# Side-chain replacements in a minibinder against KhpA

The starting design is an 82-residue, three-helix minibinder modelled against the RNA-binding protein KhpA from Bdellovibrio. Structures and binding effects alike are computed predictions, not experimental measurements.

Target sequence: MESGGFVDDRMRLAQLLKNIVQEMTSCPGEVEVTFQSGEKTTVYHITVPEGFRGKLIGAQGRNITALRGIIGAMAGNHGFRAVIELVA

Starting binder: MSLAVKKLIAAFIKIIKLLDGWIKKLKSGNPNSKNAKKAIKELKKEKNVFKKYEKAVKKSGDYKGFDKKEIKSIARAAAAND

This is the structural model for those sequences.
């Protein structure tokens, strides 16, 4: 019984996001990525400790901009929009 | 040539470059990490997809064979990197 479709793709992107952010920030705790799906747009919420946001954002926002780019492109390849929000 | 086609090719090139950057970053970090290995595998798969898109569009001069929703989402994602 295959359960393919949007839910699987959205979860895979969330897990990819978590893996990337975890490695990029070297956080001692677990990075949290949650998402909420609308019909065509999925919003991913990333939570990192305050002291590690700089590593996620990167110089001139280079890291977070690049991350938004690849996640958005991958979501587009799977037929939905992805928006990334950093939780304060 | 169509502005939309030019923008799409530029978007593919930009996305491929970003994917390569992340793959290199993960490889230079903790190469024994299971999470890093899984992420690299997924990123390589996506890089190959975008390479195929770039090659196809450059060859045909249009974007036939691509879902219009995918094209719009990819173009938007590439523009957000500016």
């Amino acid at each position: 019984m295959e359960s393919g479709g949007f839910v699987d793709d959205r979860m895979r992107l969330a897990q990819l996001l978590k893996n990337i952010v975890q490695e990029m920030t070297s956080c001692p705790g677990e990075v949290e990525v949650t998402f909420q799906s609308g019909e065509k747009t999925t919003v991913y919420h990333i939570t990192v400790p305050e002291g590690f946001r700089g590593k996620l954002i990167g110089a001139q926002g280079r890291n977070i901009t690049a991350l938004r780019g690849i996640i958005g492109a991958m979501a587009g390849n799977h037929g939905f929009r992805a928006v990334i929000e950093l939780v304060a | 040539m169509s502005l939309a086609v030019k923008k799409l090719i530029a978007a593919f090139i930009k996305i491929i470059k970003l994917l390569d950057g992340w793959i290199k970053k993960l490889k230079s970090g903790n190469p024994n990490s299971k999470n890093a290995k899984k992420a690299i595998k997924e990123l390589k798969k996506e890089k190959n997809v975008f390479k195929k898109y770039e090659k196809a569009v450059k060859k045909s001069g249009d974007y036939k064979g691509f879902d219009k929703k995918e094209i719009k989402s990819i173009a938007r994602a590439a523009a957000a990197n500016d």

Residues belong to the binder unless marked as the target's. On helix 1, I15 meets target A73, L19 meets target I70, and W22 covers target I20, M24, N63, A66, L67 and I70. Helix 2 sets L43 against target L16 and I20, E46 against target M74, and Y53 against target N77. Helix 3 crosses target G69, G72, A73 and G76.

Each variant is built from and compared with the parent, the best design so far.

## Helix packing and the charged rim

With L19I and K69I, the binder likely ranks far above the starting design. On helix 1, I19 only grazes target I70. On helix 3, I69 trades a positive charge near target K40 for packing on target N77, while E70 gains a backbone hydrogen bond to target G76 and contacts with target G79 and F80. Relief of repulsion may contribute, though neither replacement is tested alone. Both carry forward.

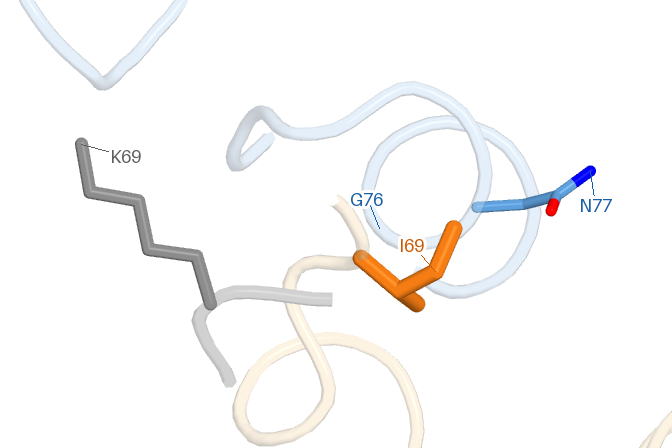
K69I near target G76 and N77, with the old binder laid onto the new pose, the old side chain gray, the new one orange and target residues blue. The close-ups each come from a single predicted structure, whose polar contacts are dashed; the discussion ignores those that don't recur across predictions.

E42I is predicted to be strongly unfavorable for binding KhpA. It removes the helix 2 salt bridge to target R12, and the variant has no reliable bound pose. The charge pair appears important, and E42 stays.

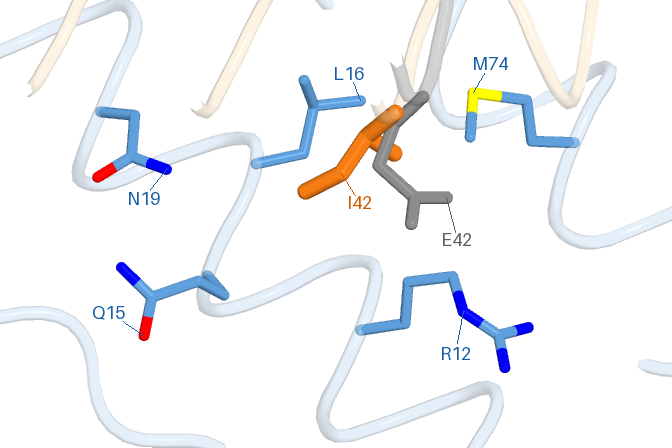
E42I among target R12, Q15, L16, N19 and M74.

What E46K with I74V does to predicted binding is reduce it sharply. In the parent, E46 rests on target M74 and hydrogen-bonds to target N77 and H78, while I74 on helix 3 covers target A73 and G76. The variant cannot be placed with confidence. Either the reversed charge or the shorter side chain could be responsible.

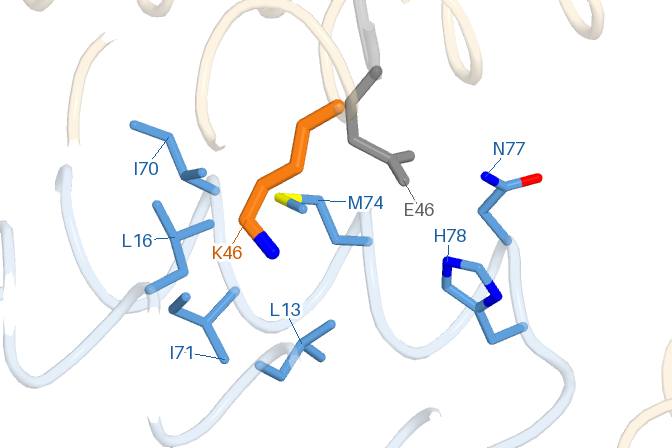
E46K near target M74, N77 and H78, with the variant laid onto the parent's pose.

With E70R and A77K, the binder likely falls far below the parent. E70 had lain along target G76, G79 and F80, and A77 against target G69 and A73. No dependable pose emerges, perhaps because long, positive side chains fit poorly where helix 3 approaches the target so closely.

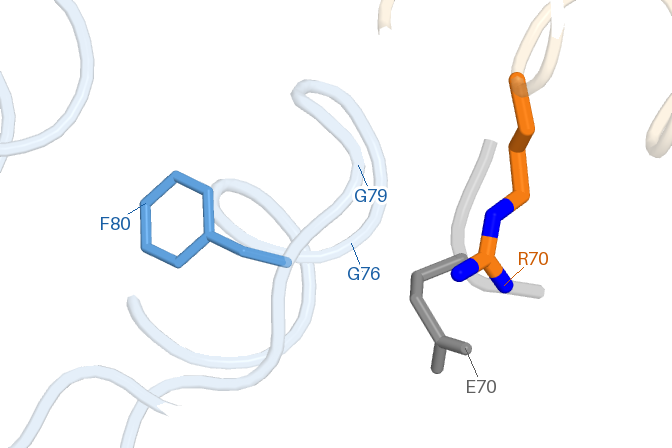
E70R near target G76, G79 and F80, with the variant laid onto the parent's pose.

A36V with E46K is computed to be highly unfavorable. Both sit on helix 2, where valine enlarges a small contact with target E23 and lysine replaces the acid bonded to target N77 and H78. The binding mode is uncertain. A second loss involving E46K casts suspicion on it without isolating it.

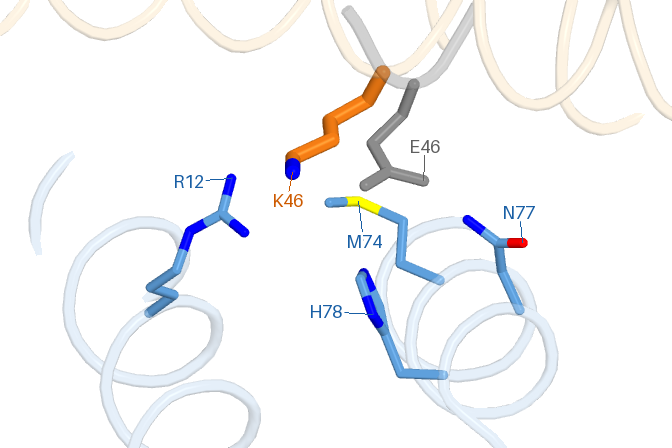
E46K near target R12, M74, N77 and H78, with the variant laid onto the parent's pose.

The expected effect of E46I with F50M is a large drop in binding. Isoleucine cannot make glutamate's side-chain hydrogen bonds, and methionine puts a flexible chain where a helix 2 ring lay on target A73. Without a trustworthy pose, the new contacts are unknown.

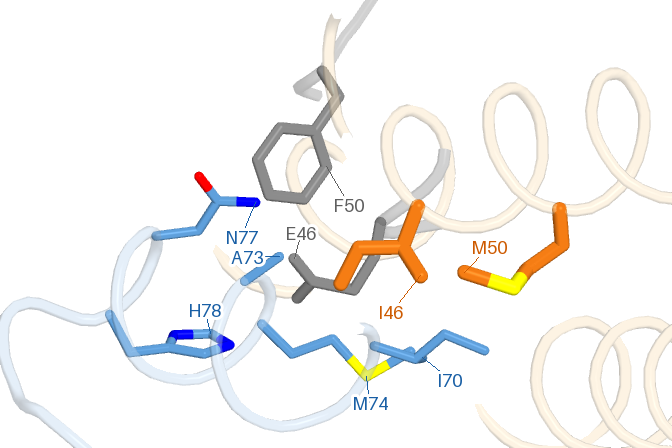
E46I and F50M among target I70, A73, M74, N77 and H78.

With V49N, the binder likely ranks alongside the parent. Valine and asparagine both only brush target N77, suggesting that this helix 2 position contributes little to the interface. V49 stays.

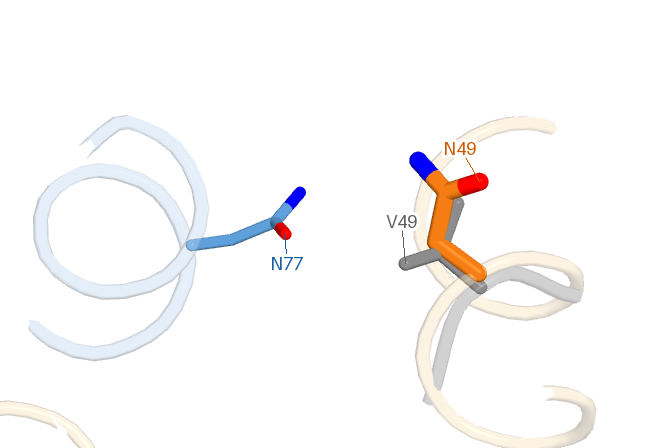
V49N beside target N77.

E42R with A77V is unfavorable in the prediction. R42 packs against target L16 and hydrogen-bonds to target H78, but puts a like charge beside its former salt-bridge partner, target R12. V77 keeps alanine's contacts and adds target G72. Repulsion may outweigh these gains, although valine's share cannot be separated.

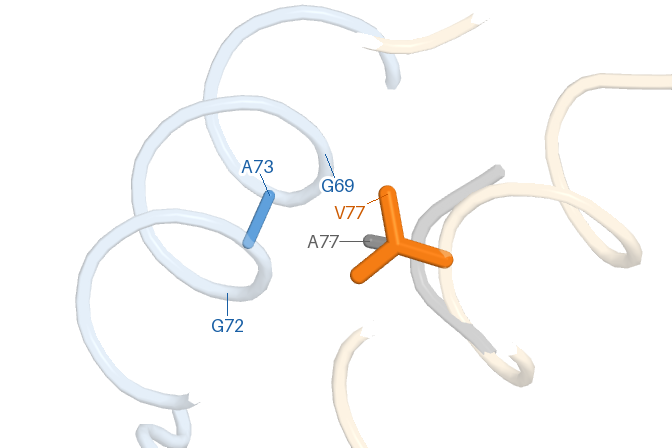
A77V against target G69, G72 and A73.

## Helix 3 and the target's helix end

What K68F does to modelled binding is weaken it greatly. K68 only skims target G79, and phenylalanine finds no lasting partner. Nearby, I69 leaves target N77 and E70 loses its backbone bond to target G76. The cost may be indirect, through a change in how helix 3 sits.

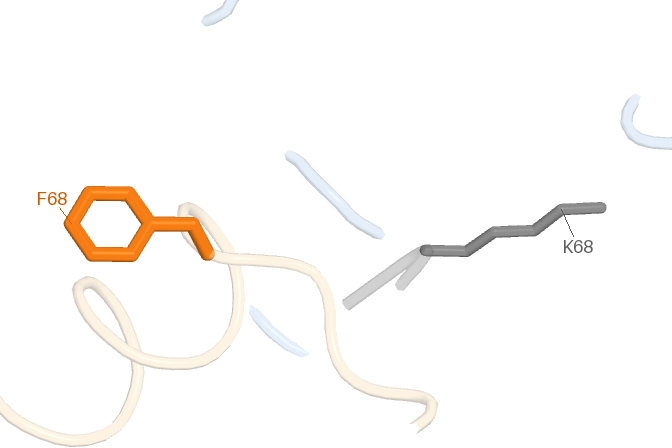
K68F, with the old binder laid onto the new pose and no target residue close enough to draw.

With I74F and N81S, the binder likely ranks below the parent. Position 74 moves from target A73 and G76 to target N77, and E70 again loses its backbone bond. N81 had hydrogen-bonded to the backbone of target T65 and A66, whereas serine makes no steady contact. The ring may be too bulky, the serine too short, or both.

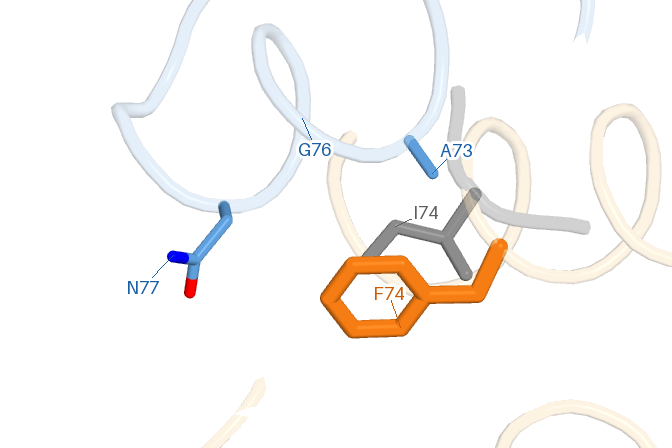
I74F beside target A73, G76 and N77.

E42Q with I74Y is predicted to be very unfavorable. Neutral Q42 touches target L16 but gives up the salt bridge to target R12. Y74 exchanges packing on target A73 and G76 for a hydrogen bond to target N77, while Y53 loses its own bond to that residue. The new contacts apparently do not make up for the old.

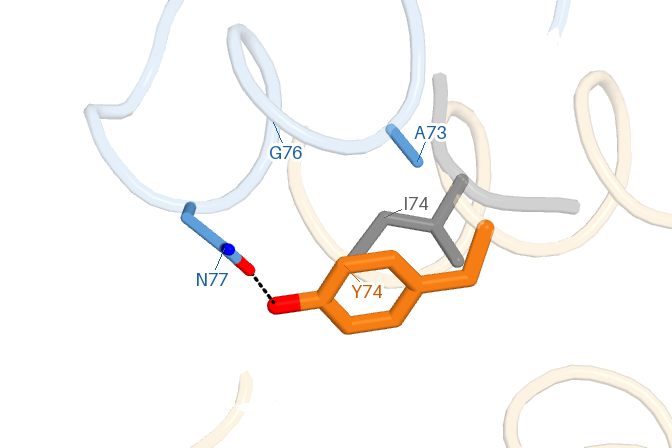
I74Y beside target A73, G76 and N77.

The computed effect of I15Y with E70T is much weaker binding. Tyrosine enlarges the helix 1 contact with target A73, and threonine shortens the side chain beside target G76, G79 and F80. No convincing pose results, so crowding at 15 and poorer packing at 70 remain conjectures.

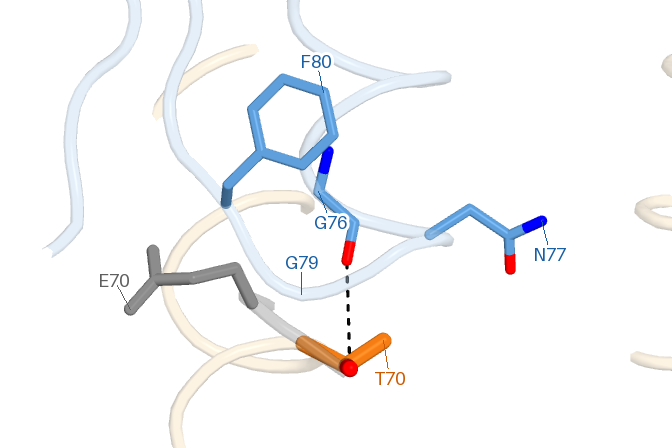
E70T near target G76, N77, G79 and F80.

With E70K alone, the binder likely ranks far below the parent. K70 touches target G76 and N77 but lacks the backbone bond and the contacts with target G79 and F80, and I74 slips off target A73. A positive charge may be unwelcome in the neighborhood of target K40 and R81. The parent still carries only L19I and K69I.

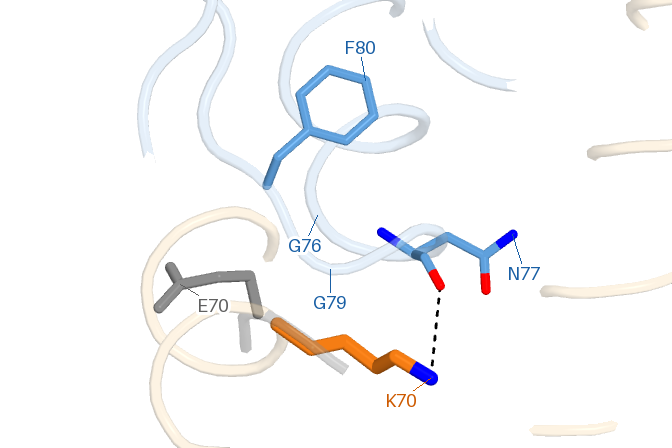
E70K near target G76, N77, G79 and F80.

## The hydrophobic patch and the interface edges

W22M is predicted to be strongly favorable for binding KhpA. On helix 1, methionine keeps tryptophan's contacts with target I20, M24 and I70 while giving up target A66 and L67. L18 now reaches target G69, and F50 reaches target M74. A slimmer, flexible side chain plausibly lets the surrounding helices settle closer. This variant becomes the parent.

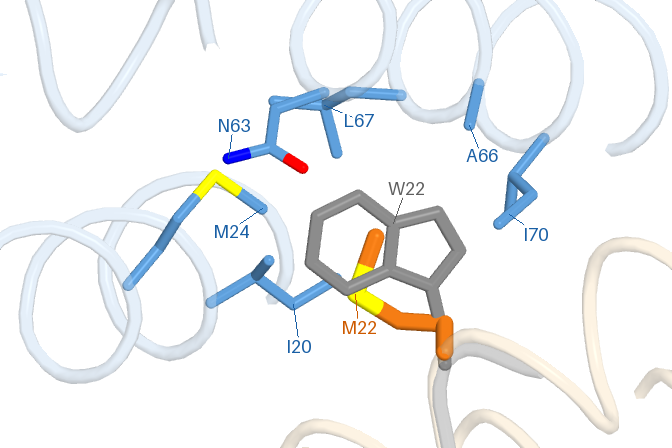
W22M among target I20, M24, N63, A66, L67 and I70.

What K38I with E70W does to expected binding is reduce it. On helix 2, I38 hardly reaches target N19, like the lysine before it. W70 retains packing on target G76 and hydrogen-bonds to target N77, but loses the backbone bond and the contacts with target K40, G79 and F80. The large ring may fit poorly, though it is not tested alone. Neither replacement is kept.

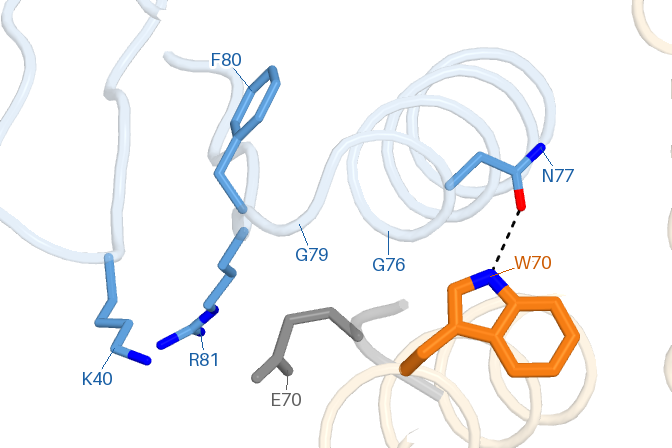
E70W near target K40, G76, N77, G79, F80 and R81.

With K38E and E70L, the binder likely ranks above the parent. E38 turns a marginal contact with target N19 into a hydrogen bond. L70 lies against target G76 and N77, while I69 takes over the packing on target G79 and F80. The backbone bond at 70 and the bond from E46 to target H78 both disappear, so neither seems essential. The gain belongs to the pair, and both carry forward.

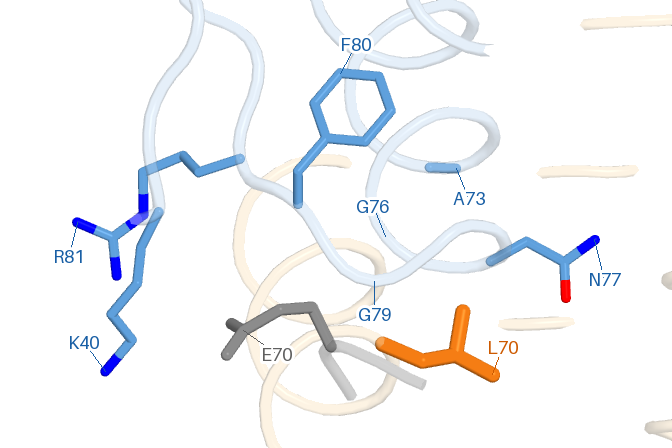
E70L near target K40, A73, G76, N77, G79, F80 and R81.

## The whole interface

The best design carries L19I, W22M, K38E, K69I and E70L. It is predicted to bind far better than the start, with a confidently modelled interface.

Final binder: MSLAVKKLIAAFIKIIKLIDGMIKKLKSGNPNSKNAKEAIKELKKEKNVFKKYEKAVKKSGDYKGFDKILIKSIARAAAAND

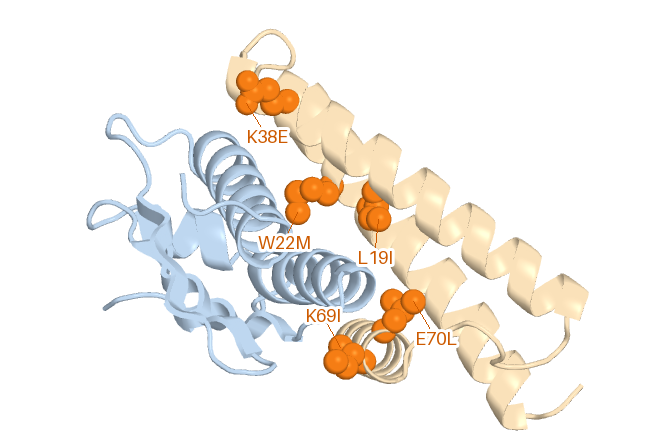
The final complex, with the target pale blue, the binder pale orange and side chains that differ from the start as orange spheres.

The predictions favor a hydrophobic center, with L18, I19, M22 and L43 covering the patch around target L16, I20, M24 and I70. Methionine is clearly preferred to tryptophan at 22. I15, F50 and I74 meet target A73, while small A77 lies against target G69. Aliphatic side chains at 69 and 70 suit the target's helix end and loop, although each arrives with a second replacement.

Around this center, the favored design has an acid at 42 for target R12, and hydrogen bonds from S33 to target E23, E38 to target N19, Y53 to target N77, and N81 to the target backbone.

Single replacements argue against isoleucine at 42, phenylalanine at 68 and lysine at 70. On the weaker evidence of paired replacements, the predictions also favor keeping E46, leaving position 77 small, and avoiding aromatic rings at 70 and 74.